Tuning a minibinder against flagellar assembly protein H

A glutamate sits amid isoleucines, alanines and a leucine on a helical surface of flagellar assembly protein H from Clostridia, the target of this 74-residue minibinder. Every structure here is predicted, and every verdict on binding is computed from those structures rather than measured.

Target: MGGKVLELESERLKAEGKAIGRAEGEAIGQARGEAIGQIQGEARLGSLITRLIQDQRTEEIPIVSVDSKRREQLYKEYGL

Starting binder: SADVLKQALKLLKDHEKESDKAIDRIAKLLKENGEAEDKEVKKEAKQARKNLKNAVKALSKLVKKQEKKKKKKS

Predicted structure:
Amino acid sequence: MGGKVLELESERLKAEGKAIGRAEGEAIGQARGEAIGQIQGEARLGSLITRLIQDQRTEEIPIVSVDSKRREQLYKEYGL
Amino acid sequence: SADVLKQALKLLKDHEKESDKAIDRIAKLLKENGEAEDKEVKKEAKQARKNLKNAVKALSKLVKKQEKKKKKKS
Repeated sequence: MGGKVLELESERLKAEGKAIGRAEGEAIGQARGEAIGQIQGEARLGSLITRLIQDQRTEEIPIVSVDSKRREQLYKEYGL
Repeated sequence: SADVLKQALKLLKDHEKESDKAIDRIAKLLKENGEAEDKEVKKEAKQARKNLKNAVKALSKLVKKQEKKKKKKS
């Protein structure tokens, strides 16, 4: 009886530890994906604005700030 | 006009803030879990921030040029 109670408690602690580890891994993965996505968006927008200024296409800058379809077209044009 | 270019400048700076929040969130989670820093995130963030700062600098110069034009006509 005493050995069985200790074994059941050990299995419960193992299962709890696995669940905590999985939840932590999923949270880390989501946060990493969000960070990479934000970083890549930052880099693309910065590069686009710089390229538009270099090419004297500054009239596009207000447009790409509010028009996502135009922004994506320009990303393709510049290979960004 | 200078006003719409200032809006684009704000958009770039808001993007910087959102990226900082996301980077801080992953850094805190890794620290709380006893994990090492994510070298890929750190490297990508450094390059992205360089691109952003170049854009902010160039756009700020353009805003100042447009403000000069507006003042001459007033």

That glutamate is target Glu42. The binder lays two helices across it, joined by a loop that includes positions 35 and 38. Each design mutates the baseline, the best binder so far. Mutations and bare position numbers refer to the binder.

Problem: What happens with L12F, L29N, E40R and A55I?

Solution: The modelled interaction gets far weaker. No reliable pose emerges, so explanations are tentative. E40R replaces the salt bridge to target Arg32 with potential repulsion, while larger side chains at 12 and 55 may crowd target Ile49.

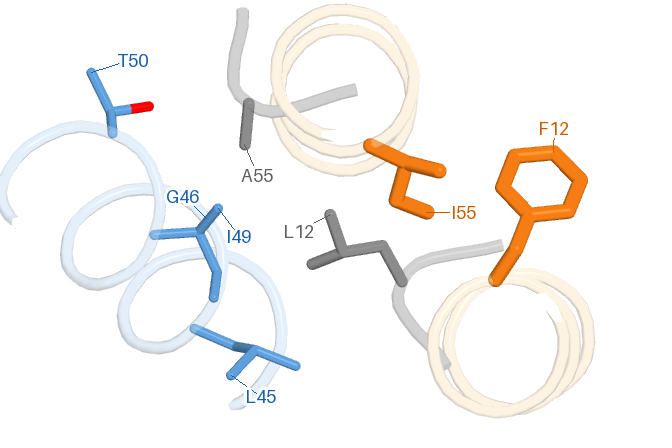
L12F and A55I overlaid on the earlier pose near target Leu45 and Ile49, with old side chains gray, new ones orange and target residues blue. These views use one predicted model apiece and draw its polar contacts as dashes; the description keeps to bonds found in a majority of the models.

Problem: How do V4T, E35D, E44A and A58L fare?

Solution: They strengthen the modelled interaction and become the baseline. On the second helix, alanine at 58 only grazes target Ile53, whereas leucine rests against target Thr50, plausibly burying more surface. Hydrogen bonding to target Glu42 also passes from binder Ser19 to His15, and no single mutation can take the credit.

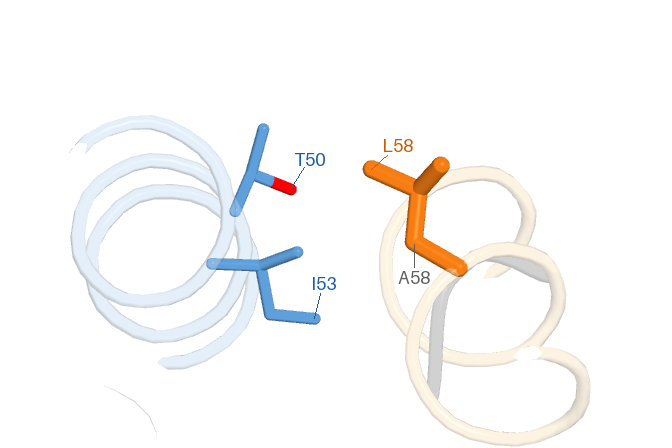
A58L beside target Thr50 and Ile53.

Problem: What about L5A, L11V, L29D and N33L, all in the first helix?

Solution: The modelled interaction gets stronger, making this the new baseline. Position 5 gives up target Ile61 and Pro62, while valine at 11 picks up Pro62. Binder Ala8 gains target Thr58, and binder Ser19 regains its hydrogen bond to Glu42, suggesting that the helix resettles.

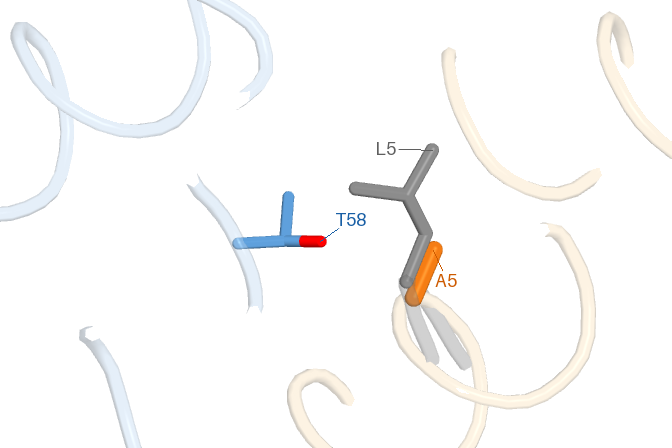
L5A near target Thr58, with the old binder overlaid on the new pose.

Problem: What do A8V, L30N, A45K and L59Y do?

Solution: They leave the modelled interaction far weaker. Position 30 trades packing against target Ala31 for a hydrogen bond to Arg32, and position 8 shifts from target Thr58 toward Pro62. Tyrosine at 59 reaches Thr58 instead, so added bulk may displace the binder.

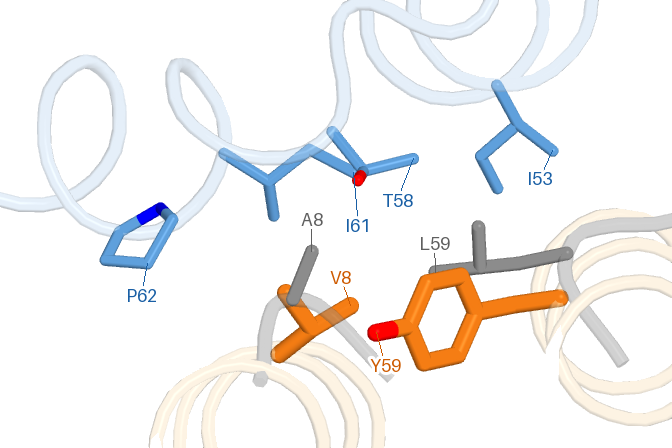
A8V and L59Y among target Ile53, Thr58, Ile61 and Pro62.

Problem: Where do A8R, D38L, N51Y and L58Y lead?

Solution: To a far weaker modelled interaction, with no dependable pose. Leucine cannot keep the loop's salt bridge to target Arg32. Tyrosine is probably too large to replace binder Asn51, which hydrogen bonds to target Ser47 and the Ala43 backbone.

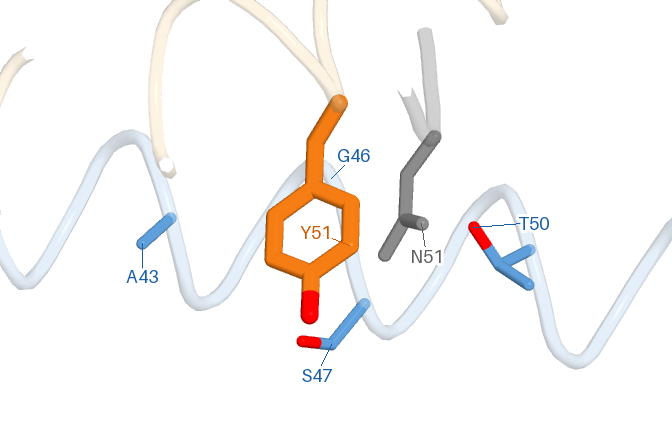
N51Y beside target Ala43, Gly46 and Ser47.

Problem: What follows from S19R, I23M, A48L and L52H?

Solution: The modelled interaction weakens sharply, and the binder cannot be placed with confidence. In the baseline, binder Ser19 and Ala48 both meet target Glu42 with small side chains, so their replacements may lack room.

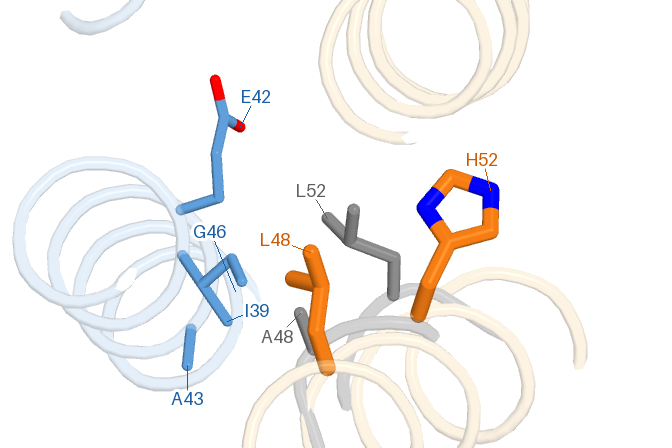
A48L and L52H near target Glu42, Ala43 and Gly46.

Problem: How does the baseline take A5P, L12I, I23V and L30Y?

Solution: Its modelled interaction becomes much weaker. The shorter valine at 23 only brushes target Ile39, and tyrosine at 30 gives up target Ala31. Proline may also disturb the first helix.

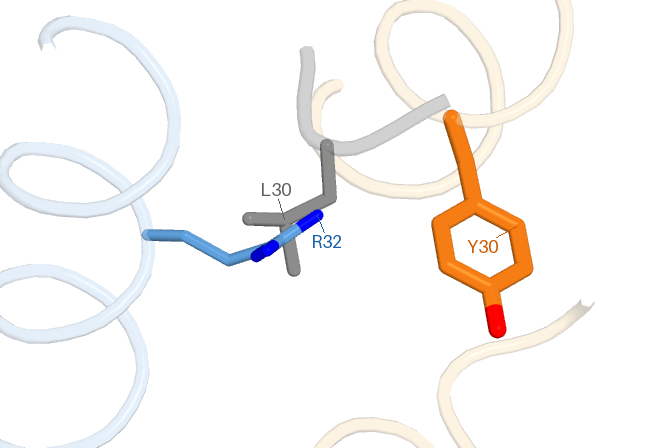
L30Y near target Arg32, with the old binder overlaid on the new pose.

Problem: What comes of L12A, H15Y, A22R and A44P?

Solution: A weaker modelled interaction. Arginine at 22 gains a salt bridge to target Glu42, but position 15 loses its hydrogen bond there, and alanine at 12 no longer reaches target Ile49. Proline could also strain the second helix.

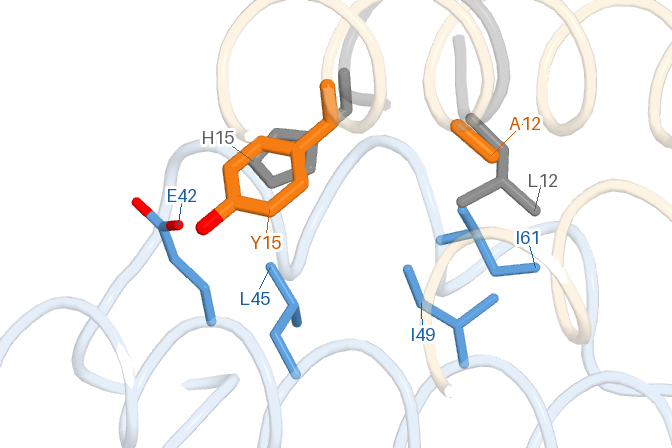
H15Y and L12A near target Glu42, Leu45 and Ile49.

Problem: How about A8L, I26V, D35E and L52F?

Solution: The modelled interaction gets weaker. Phenylalanine at 52 settles against target Glu42, Leu45 and Gly46, perhaps at the expense of binder His15, whose hydrogen bond disappears. Trimming position 26 to valine drops its contact with target Gln38.

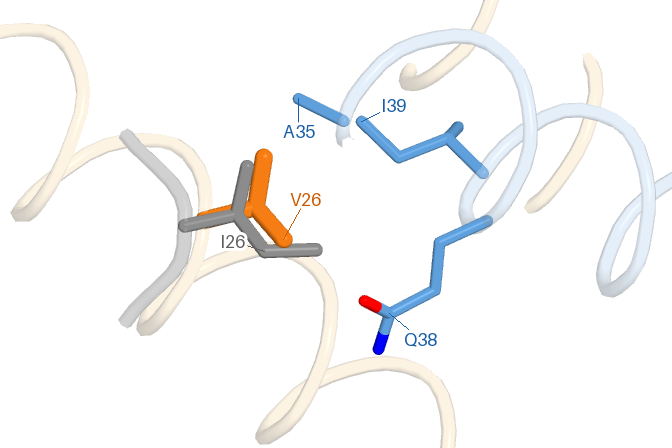
I26V beside target Ala35, Gln38 and Ile39.

Problem: What is the effect of S19G, E40D, A44L and L58M?

Solution: Together they weaken the modelled interaction. Positions 44 and 58 touch more of the target, and aspartate at 40 pairs with target Arg32. Glycine at 19, however, loses the hydrogen bond to target Glu42 and may loosen the helix, while packing at 23 and 41 slips.

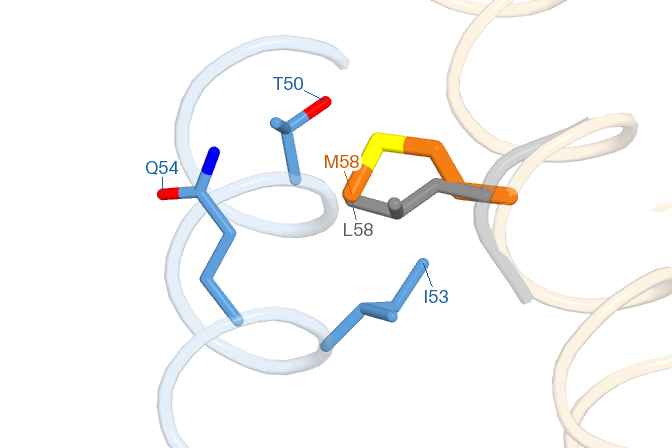
L58M beside target Thr50, Ile53 and Gln54.

Problem: What changes with A8M, I26S, D35N and L52M?

Solution: The modelled interaction comes out weaker. Small, polar serine at 26 keeps target Ala35 but loses Gln38 and Ile39, probably leaving nonpolar surface uncovered. Methionine at 8 exchanges target Ile61 for Pro62.

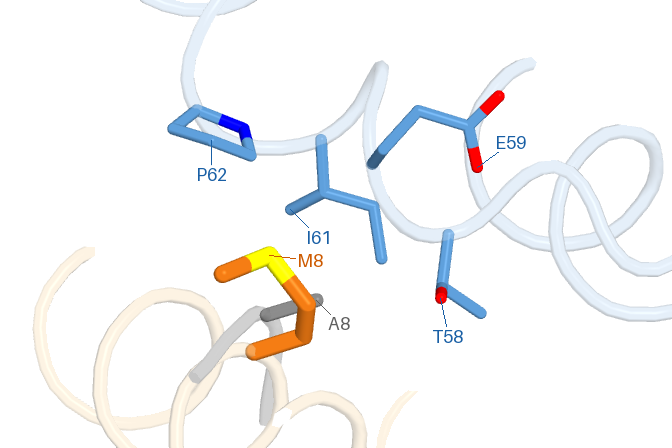
A8M near target Thr58, Ile61 and Pro62.

Problem: How do S19K, Q47Y, N51L and L62M compare with the baseline?

Solution: The modelled interaction is far weaker. Lysine at 19 forms a salt bridge with target Glu42, and positions 47 and 62 add packing. But leucine at 51 cannot make asparagine's hydrogen bonds to target Ala43 and Ser47, a plausible cost.

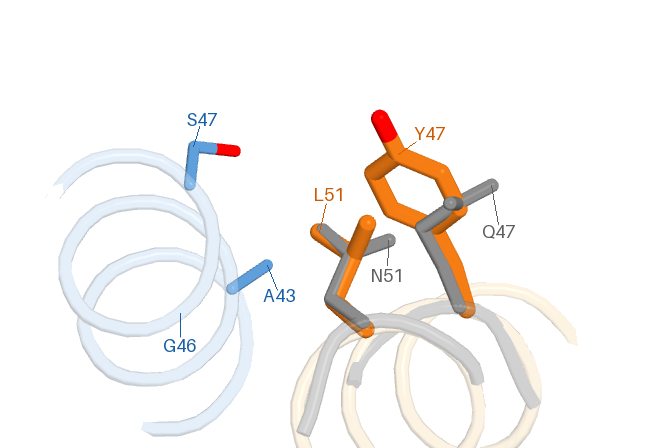
N51L and Q47Y near target Ala43, Gly46 and Ser47.

Problem: What if the mutations are A8Q, D38T, A48M and L58K?

Solution: A much weaker modelled interaction results, without a trustworthy pose. Threonine removes the loop charge facing target Arg32, methionine may crowd target Ala43, and lysine brings a charge to where leucine meets target Ile53.

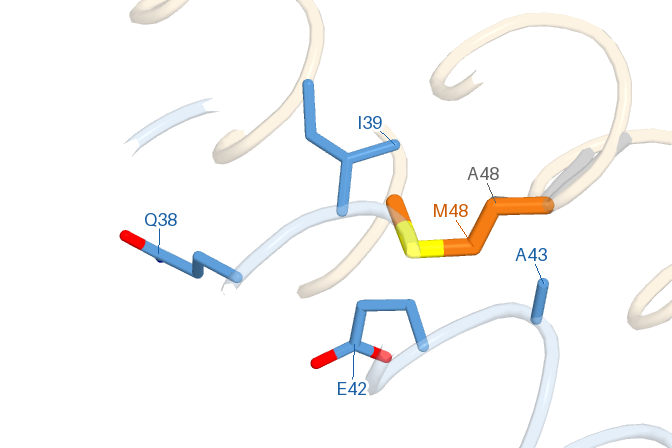
A48M overlaid on the earlier pose near target Glu42 and Ala43.

Problem: What do T4V, A5L, D35E and L58A do by restoring starting residues?

Solution: They make the modelled interaction weaker. Position 4 loses target Glu59, and position 5 takes over target Thr58 from binder Ala8. Alanine at 58 still meets target Ile53, so the contacts offer no clear cause.

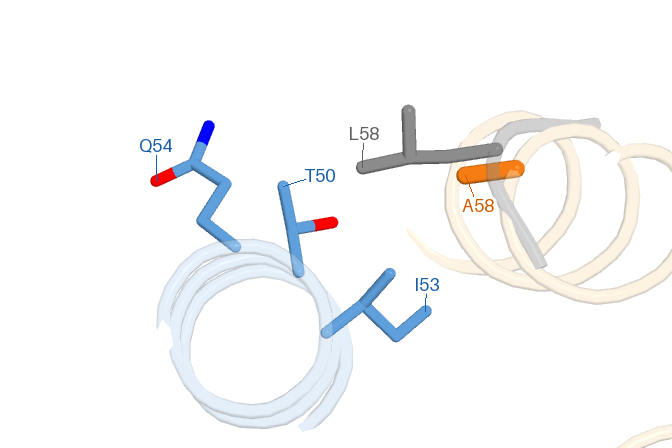
L58A beside target Thr50, Ile53 and Gln54.

Problem: How does a design with I23W, D35Y, V41Q and L52S behave?

Solution: Its modelled interaction weakens greatly. Tyrosine at 35 keeps target Ile28, but polar glutamine at 41 only skims target Ile36, where valine fits closely. Tryptophan at 23 spreads over target Ala35, Gln38 and Ile39 and may shift the first helix, since binder His15 loses its hydrogen bond.

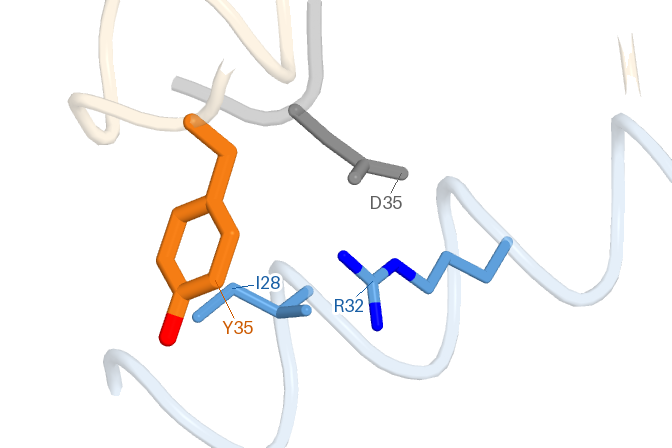
D35Y near target Ile28 and Arg32.

Problem: What results from A8L, A45M, L58E and L62S?

Solution: The modelled interaction gets far weaker, and the pose is uncertain. Extra bulk at 8 and 45 may not fit, while glutamate and serine seem poor partners for hydrophobic target Ile53.

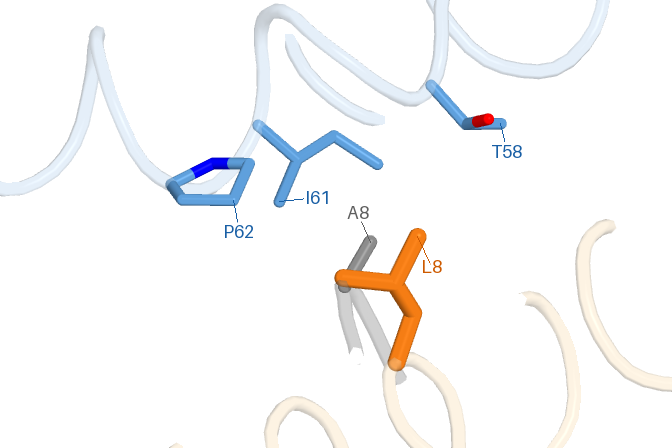
A8L near target Thr58, Ile61 and Pro62.

The best design overall is the third, carrying V4T, L5A, L11V, L29D, N33L, E35D, E44A and A58L, with a confidently predicted interface.

Final binder: SADTAKQALKVLKDHEKESDKAIDRIAKDLKELGDAEDKEVKKAAKQARKNLKNAVKLLSKLVKKQEKKKKKKS

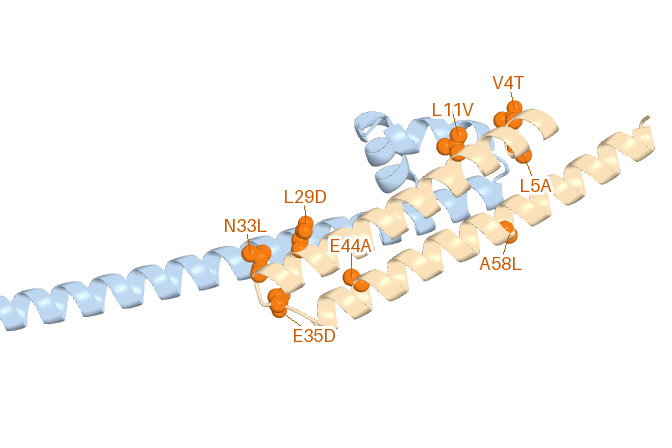
The final complex, with the target pale blue, the binder pale orange and side chains that differ from the start as orange spheres.

Because mutations come in groups, each position's preference is an inference. The predictions favor aliphatic side chains over the target's isoleucines: binder Leu12 on Ile49, Ile23 and Ile26 on Ile39, Val41 on Ile36, and Leu58 and Leu59 on Ile53. They also favor matched polar partners, with binder His15 and Ser19 at target Glu42, binder Asp38 at target Arg32, and binder Asn51 at target Ser47 and the Ala43 backbone.

Alanine appears to suit positions 8 and 48, since every design enlarging either has a weaker modelled interaction. The predictions likewise argue against prolines in the helices, charges at 58, and giving up established packing just to add contacts elsewhere.